A Minibinder against a GST C-Terminal Domain-Containing Protein from Oscillatoriales

Target, a GST C-terminal domain-containing protein: MISFYQRLQKIKEKPGLYIGYPSVSDLFIFLCGYRRACQDMGLTLSDEELQFHEFQPWLQKRFRLSTSASWAKIILLYSSDENHAFQMFFELLEEFLKSRSQIDKIGEKLEEKQIVQTSFS
Starting binder, 65 residues: EERYRRAYAELREKVKGMSPSEVRRLYRQAFRAFKGDGEDMTPEQEDQYIMLSVLAYAIAVILDQ

Backbone model:
């Protein structure tokens, strides 16, 4: 099986094959169903799936929301329709992943700096 | 919770022999019958969701190849 983000990319390119229409609400239901099936079969979550769980609180912080609404409902709130929200999800996903990568690079650089300093001290 | 897991396993076995087009067709039928949004589901919506979950997994497995 391909990775979680690779599957999302395939859905973005050909939503008809996975969910029928480019709809953010349909995407949410599909992903929740897939996840539910994996849990019920006792499959462990991949690192990408674990990272994607952080998308919900990240999105709430990005829009300064304290609602219990799902990321699908939040994105739909700021979009003209389900199709625009579907496209916006992928734009926001890219923003999320970029911010995650920047945090990882900063952490790795700080750790390398501490190790070098300890070695020379 | 055990009856849910057993119903899930039975449905998973049923769909294993289906073609990709049949799985997609059944998913769309099940999805059109489902009247929820995946949040705060009623018991009736949970029953419908079992079918969606199995078919969502089957679609992913089939199309990831």
């Amino acid at each position: 099986m391909i990775s979680f983000y690779q599957r999302l990319q395939k859905i973005k390119e050909k939503p008809g094959l996975y969910i029928g229409y480019p709809s953010v609400s349909d995407l949410f239901i599909f992903l929740c169903g897939y996840r539910r099936a994996c849990q019920d079969m006792g499959l462990t979550l991949s690192d990408e799936e674990l990272q994607f769980h952080e998308f919900q609180p990240w999105l709430q912080k990005r829009f300064r929301l304290s609602t219990s609404a799902s990321w699908a409902k939040i994105i739909l709130l700021y979009s003209s329709d389900e199709n625009h929200a579907f496209q916006m999800f992928f734009e926001l996903l890219e923003e999320f992943l970029k911010s995650r990568s920047q945090i990882d690079k900063i952490g790795e650089k700080l750790e390398e700096k501490q190790i070098v300093q300890t070695s020379f001290s | 919770e055990e009856r849910y897991r057993r119903a899930y396993a039975e449905l998973r076995e049923k769909v294993k022999g289906m073609s990709p087009s049949e799985v997609r067709r059944l998913y769309r039928q099940a999805f059109r019958a489902f009247k929820g949004d995946g949040e705060d589901m009623t018991p009736e919506q949970e029953d419908q969701y079992i079918m969606l979950s199995v078919l969502a997994y089957a679609i992913a497995v089939i199309l990831d190849q």

The site on the target was formed mostly by helices. Its nonpolar part included Phe4, Leu8, Ile11, Tyr18, Ile29, Phe30 and Leu31. Beside these lay small residues, Gly33 and Ala37, and charged ones, Arg7, Arg36, Asp40 and Lys73. The starting binder met this surface with three helices and their loops. From helix 1, Tyr8 packed on the target's Ala37 and Asp40; from helix 2, Tyr27 packed on Phe30; from helix 3, Tyr57 packed on Tyr34, Ala37, Cys38 and Met41, while Glu46 formed a salt bridge with Arg36. In the loops, the binder's Asp37 paired with Lys73 and its Asp64 with Arg7.

Everything described here, structures and outcomes alike, was computed; nothing was measured in an assay. Each candidate was compared with the parent sequence, the best design up to that point, and its mutations were carried forward only if predicted binding improved.

The first candidate combined Asp37Tyr + Ala56Val, and it was predicted to diminish binding. In the parent sequence, loop residue Asp37 formed a salt bridge with the target's Lys73, and Ala56 on helix 3 packed on Phe30 and Gly33. The new model was not reliable enough to show what replaced those contacts. Tyrosine cannot supply the negative charge that faced Lys73, which may have contributed, but the two mutations were not separated. The parent sequence was kept.

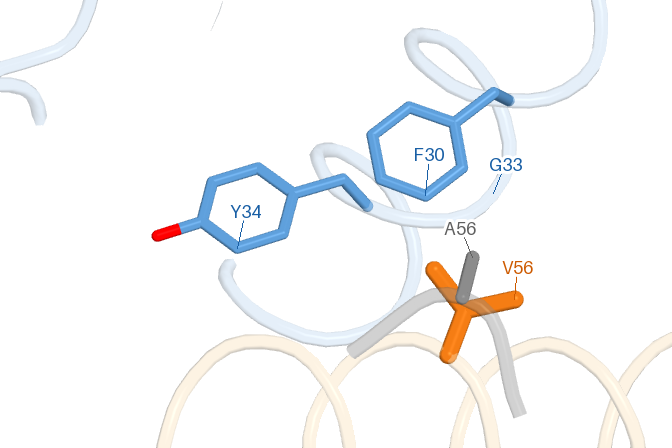
Close-up of Ala56Val near the target's Phe30, Gly33 and Tyr34, with the old side chain in gray, the new one in orange and the target's residues in blue. Dashes in these pictures mark polar contacts in a single prediction; the description keeps to bonds found in a majority of the models.

The second candidate carried Arg12Phe + Ala60Phe and was predicted to boost binding. On helix 1, residue 12 packed on the target's Met41 both before and after. On helix 3, Ala60 had touched only Arg7 and Tyr34; Phe60 packed on Phe4, Arg7, Leu8, Ile11, Phe30, Leu31 and Tyr34, and its backbone hydrogen-bonded to Arg7. Binder residue Leu63 gave up its packing on Leu17 and Tyr18. A large nonpolar ring plausibly suits so greasy a patch, although the pair was tested only together. Both mutations entered the parent sequence.

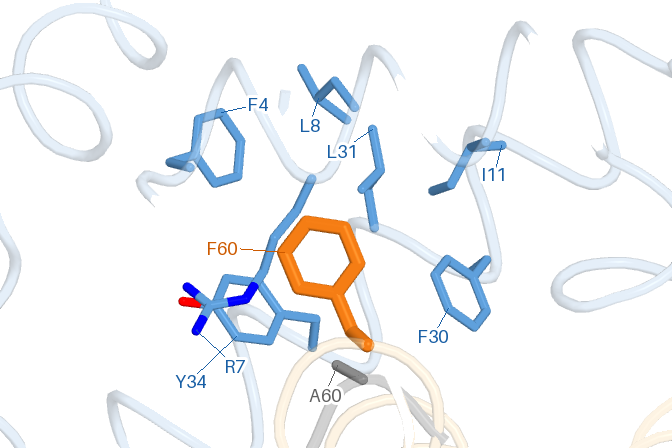
Close-up of Ala60Phe with the target's Phe4, Arg7, Leu8, Ile11, Phe30, Leu31 and Tyr34.

The next candidate changed the same helix 3 position again, with Phe60Lys, and was predicted to diminish binding by a large margin. Phe60 had been surrounded by nonpolar target residues, with the positively charged Arg7 also in contact. No trustworthy placement of the lysine emerged. A likely reason is that lysine brings a positive charge to a mostly nonpolar patch that already contains an arginine. Phe60 stayed.

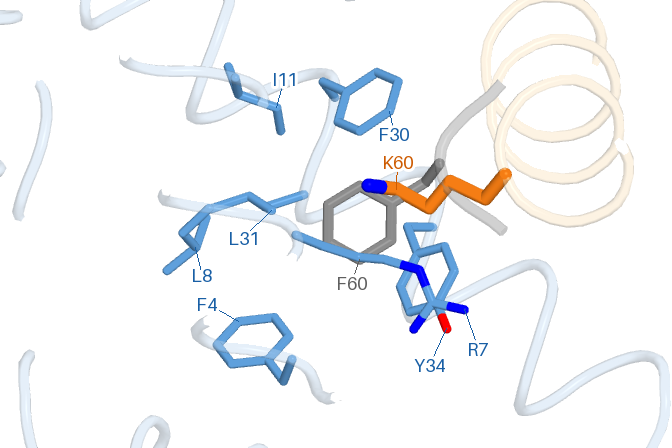
Close-up of Phe60Lys with the target's Phe4, Arg7, Leu8, Ile11, Phe30, Leu31 and Tyr34.

Tyr27Phe + Asp37Glu came next, two conservative replacements, and the pair was predicted to diminish binding greatly. Tyr27, on helix 2, had packed on the target's Phe30, and Asp37 had held its salt bridge with Lys73. Phenylalanine keeps the ring but loses the hydroxyl; glutamate keeps the charge but is longer. With no dependable model of the complex, the contacts did not explain so large a loss, nor show which mutation mattered. The parent sequence was unchanged.

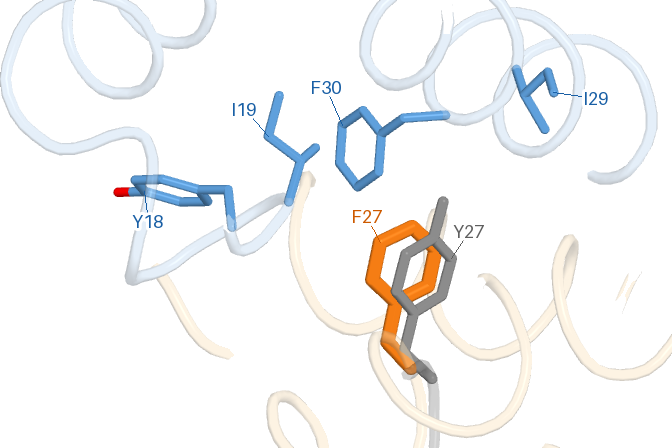
Close-up of Tyr27Phe with the target's Tyr18, Ile19, Ile29 and Phe30.

Arg5His, on helix 1, was predicted to leave binding about the same. The arginine side chain had hydrogen-bonded to the backbone of the target's Met41 and packed on that residue; the histidine still packed there and hydrogen-bonded to the backbone of Asp40 instead. Elsewhere, Asp64 gained a salt bridge with Arg7, while Glu39 lost one with Lys73. Histidine is also polar and could replace much of what arginine did, which may be why little changed. The mutation was not adopted.

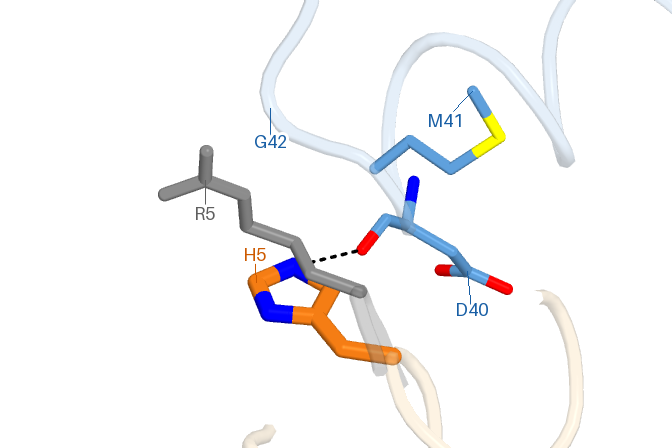
Close-up of Arg5His with the target's Asp40, Met41 and Gly42.

The following candidate placed two larger side chains side by side on helix 3, Leu52Trp + Ser53Glu, and was predicted to diminish binding severely. Leu52 had made only slight contact with the target's Ile29. Ser53 had packed on Gly33 and Arg36, and its side chain had hydrogen-bonded to the backbone of Gly33. The new pose could not be trusted. Added bulk where a small serine had fitted is a plausible cause, but the two effects cannot be divided. Both original residues were retained.

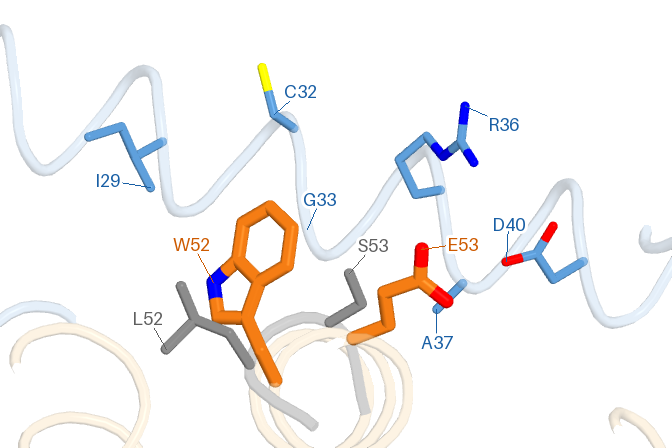
Close-up of Leu52Trp and Ser53Glu with the target's Ile29, Cys32, Gly33, Arg36, Ala37 and Asp40.

Tyr27Ile + Phe60Trp was likewise predicted to diminish binding by a wide margin. The first mutation removed the aromatic ring that had packed on the target's Phe30; the second put a still larger aromatic side chain among Phe4, Arg7, Leu8, Ile11, Phe30, Leu31 and Tyr34. Again the interface could not be modelled with confidence. Loss of one ring or excess size in the other could be responsible, and this candidate does not say which. The parent sequence stood.

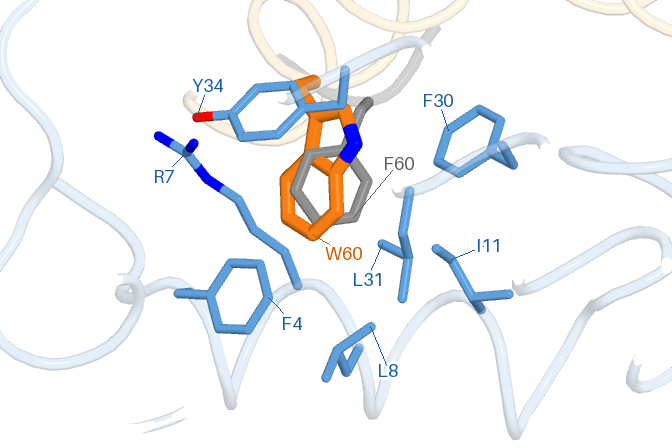
Close-up of Phe60Trp with the target's Phe4, Arg7, Leu8, Ile11, Phe30, Leu31 and Tyr34.

A loop mutation, Glu39Gly, was predicted to leave binding essentially unchanged. Glu39 had hydrogen-bonded to the target's Ser70 and formed a salt bridge with Lys73; glycine, having no side chain to offer, made no lasting contact. Asp37 also lost its salt bridge with Lys73 in this model. These polar interactions may therefore have added little to the predicted affinity. Glu39 remained in the parent sequence.

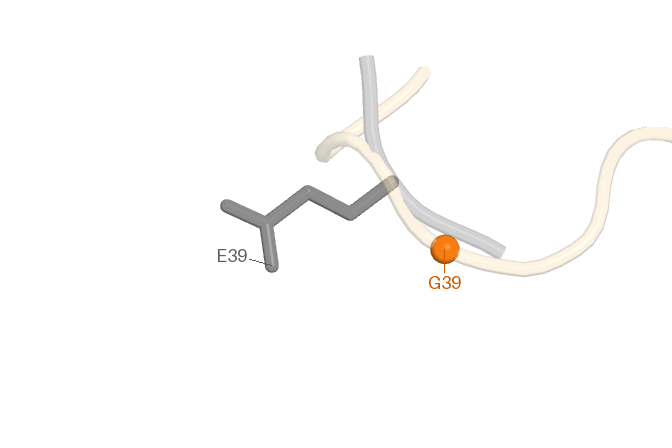
Close-up of Glu39Gly with the old binder laid onto the new pose, where no target residue is close enough to be drawn.

Glu46Gln + Tyr57Phe, both on helix 3, was predicted to have almost no effect on binding. Glutamine is neutral, so the salt bridge between Glu46 and the target's Arg36 was replaced by a marginal touch. Phe57 kept all the packing of Tyr57, on Tyr34, Ala37, Cys38, Met41 and Leu43, which suggests that the ring, not the hydroxyl, did most of the work there. Phe60 lost contact with Leu8, Ile11 and Leu31, while Leu63 gained contacts with Arg7 and Lys10. Neither mutation was kept.

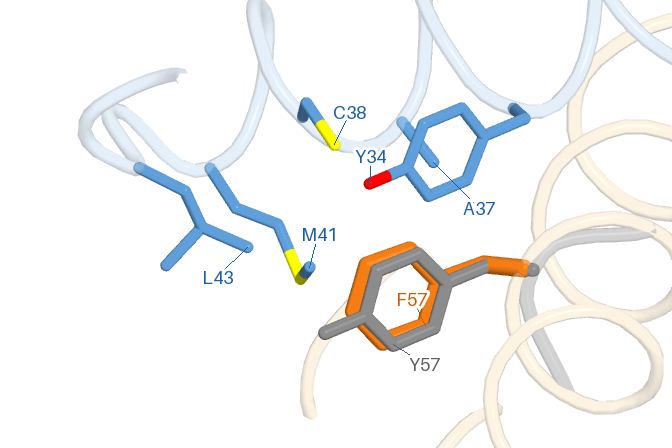
Close-up of Tyr57Phe with the target's Tyr34, Ala37, Cys38, Met41 and Leu43.

Phe34Leu, a single mutation in the loop after helix 2, was predicted to diminish binding drastically. In the parent sequence Phe34 only grazed the target's Ile29, and no reliable pose was found for the leucine. Leucine is nonpolar too, but it is smaller and lacks the aromatic ring. Even so, one slight contact does not account for a loss of this size. Phe34 was kept.

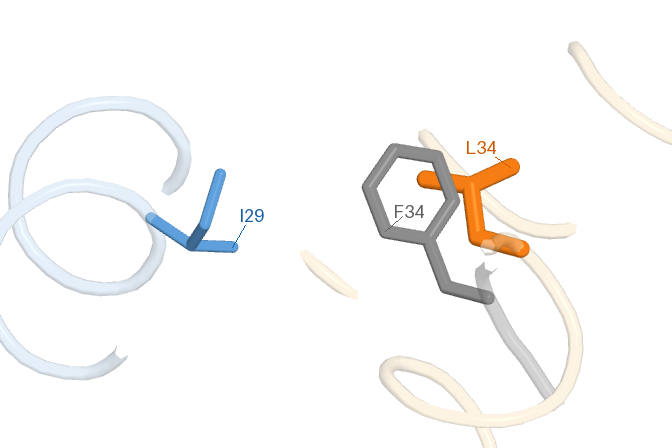
Close-up of Phe34Leu with the target's Ile29.

On helix 1, Tyr8Asn was predicted to leave binding much as it was. Tyr8 had packed on the target's Ala37, Asp40 and Met41 and hydrogen-bonded to Asp40. Asparagine kept the hydrogen bond and the contact with Asp40 but lost the other two. Asp64 gained a salt bridge with Arg7, and Ser53 lost its hydrogen bond to the backbone of Gly33. The polar link that survived may have offset part of the lost packing. Tyr8 stayed in place.

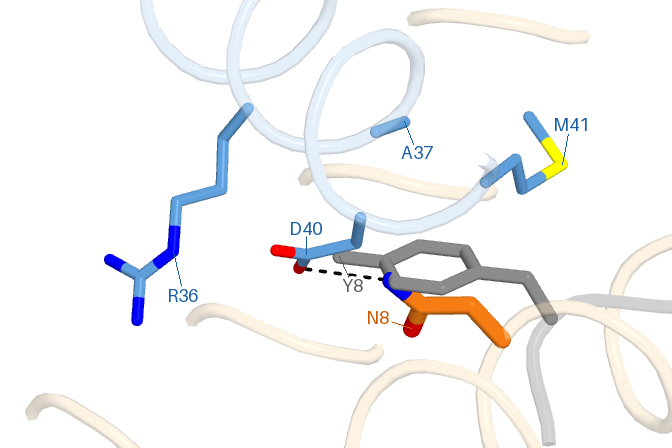
Close-up of Tyr8Asn with the target's Arg36, Ala37, Asp40 and Met41.

Phe31Leu, on helix 2, was predicted to boost binding. Leucine packed on the same two target residues as phenylalanine had, Asp26 and Ile29. Elsewhere, Tyr4 gained packing on Asp40, and Asp64 lost a hydrogen bond to Tyr18. Leucine's smaller nonpolar side chain evidently sufficed here, but the contacts do not clearly explain the gain. The parent sequence now carried Leu31.

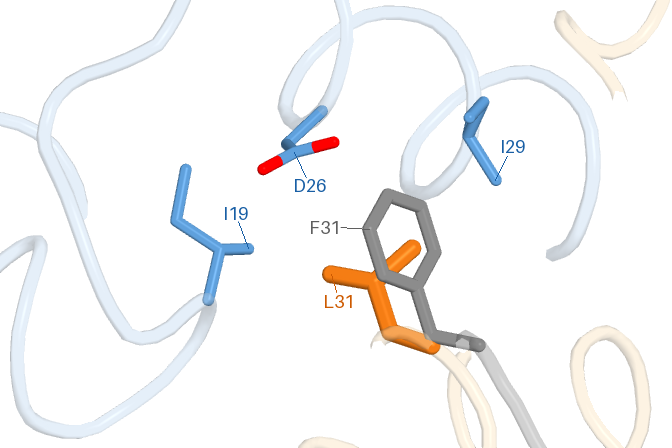
Close-up of Phe31Leu with the target's Ile19, Asp26 and Ile29.

Phe60Asp + Leu63His was predicted to diminish binding by a large amount. Phe60 had packed on the target's Phe4, Arg7, Phe30, Leu31 and Tyr34, and Leu63, in the loop after helix 3, on Arg7, Lys10, Ile11 and Tyr18. Neither replacement held a steady contact, and the binder shifted on the target. Exchanging two nonpolar side chains for polar ones probably cost the packing that anchored this end, though the share of each is unknown. Phe60 and Leu63 were retained.

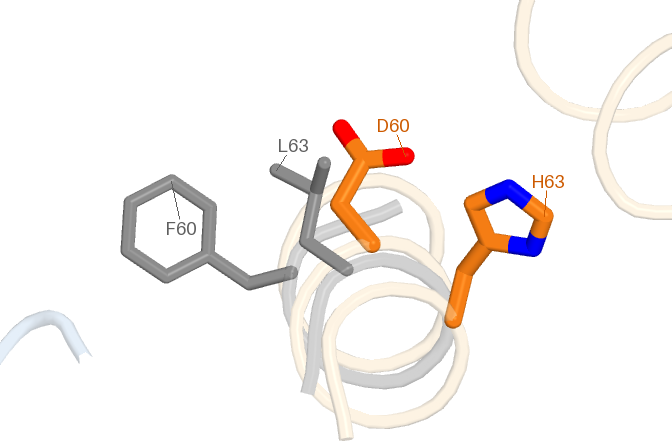
Close-up of Phe60Asp and Leu63His with the old binder laid onto the new pose, where no target residue is close enough to be drawn.

Leu63Tyr then changed the loop position alone, and it was predicted to diminish binding. The tyrosine kept none of leucine's packing on Arg7, Lys10, Ile11 and Tyr18; Glu39 also lost contact with Phe28, and Tyr49 with Gly33. Tyrosine is bulkier and more polar than leucine, which may have made it a poor substitute. Leu63 remained.

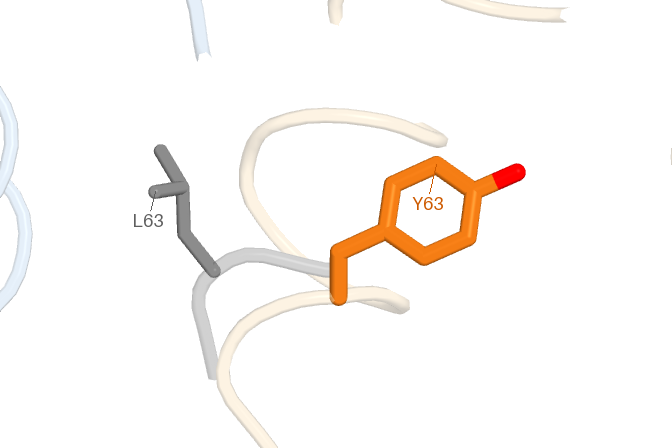
Close-up of Leu63Tyr with the old binder laid onto the new pose, where no target residue is close enough to be drawn.

Tyr49Phe + Asp64Pro was predicted to boost binding. On helix 3, Phe49 kept the packing of Tyr49 on the target's Cys32, Gly33 and Arg36 but lost the side-chain hydrogen bond to the backbone of Gly33. In the loop, Asp64 had packed on Met1 and hydrogen-bonded to the backbone of Ile2; Pro64 made no steady contact. Nearby, Gln65 gained packing on Tyr18. Contacts alone do not explain the improvement, and it cannot be assigned to either mutation. Both were carried forward.

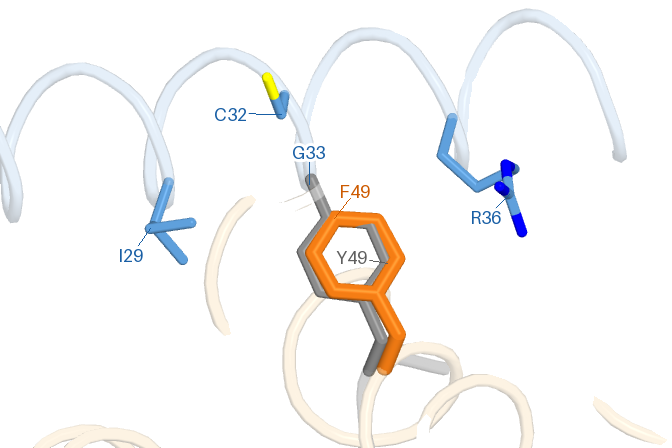
Close-up of Tyr49Phe with the target's Ile29, Cys32, Gly33 and Arg36.

Met41Pro, in the binder's loop before helix 3, was predicted to boost binding. Both the methionine and the proline made only slight contact with the target's Arg36, so the interface offers no explanation. Proline is the more rigid residue, and a steadier loop is one possibility. The mutation was accepted.

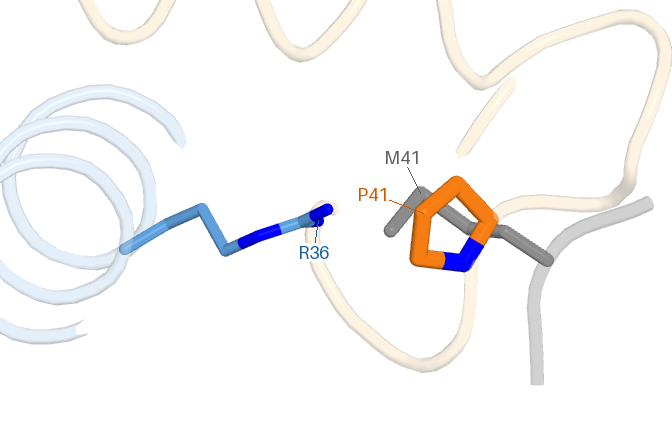
Close-up of Met41Pro with the target's Arg36.

This last candidate was the best of the series, and its binding was predicted to be far stronger than that of the starting binder. It differs from the start by Arg12Phe, Phe31Leu, Met41Pro, Tyr49Phe, Ala60Phe and Asp64Pro.

Best design: EERYRRAYAELFEKVKGMSPSEVRRLYRQALRAFKGDGEDPTPEQEDQFIMLSVLAYAIFVILPQ

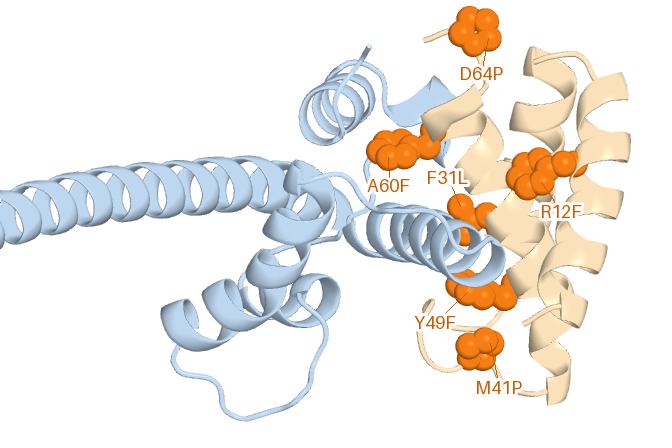
The whole final complex, with the target in pale blue, the binder in pale orange and the side chains that differ from the start shown as orange spheres.

The predictions favor a binder that sets nonpolar and aromatic side chains against this target's greasy helical surface. Position 60 carries much of the interface and favors phenylalanine, which reaches Phe4, Leu8, Ile11 and Phe30; lysine was predicted to be far worse there, and aspartate and tryptophan fared badly in pairs. Phenylalanine is also favored at position 34, and leucine at positions 31 and 63. Ring packing at positions 49 and 57 seems to matter more than the hydroxyl, though both were tested in pairs. At position 27, keeping tyrosine is the cautious choice, since its replacements were never tested alone. Small residues are the safer choice at positions 53 and 56, near Gly33, with the same reservation. Asp37 suits Lys73 by charge, but its importance was not isolated. Positions 5, 8 and 39 appear tolerant, at least to the single changes tried. Proline at position 41 is favored for reasons the contacts do not show, and at position 64 its benefit remains tied to Phe49. Above all, the predictions advise against placing a charge at position 60 and against trading away the nonpolar side chain at position 63.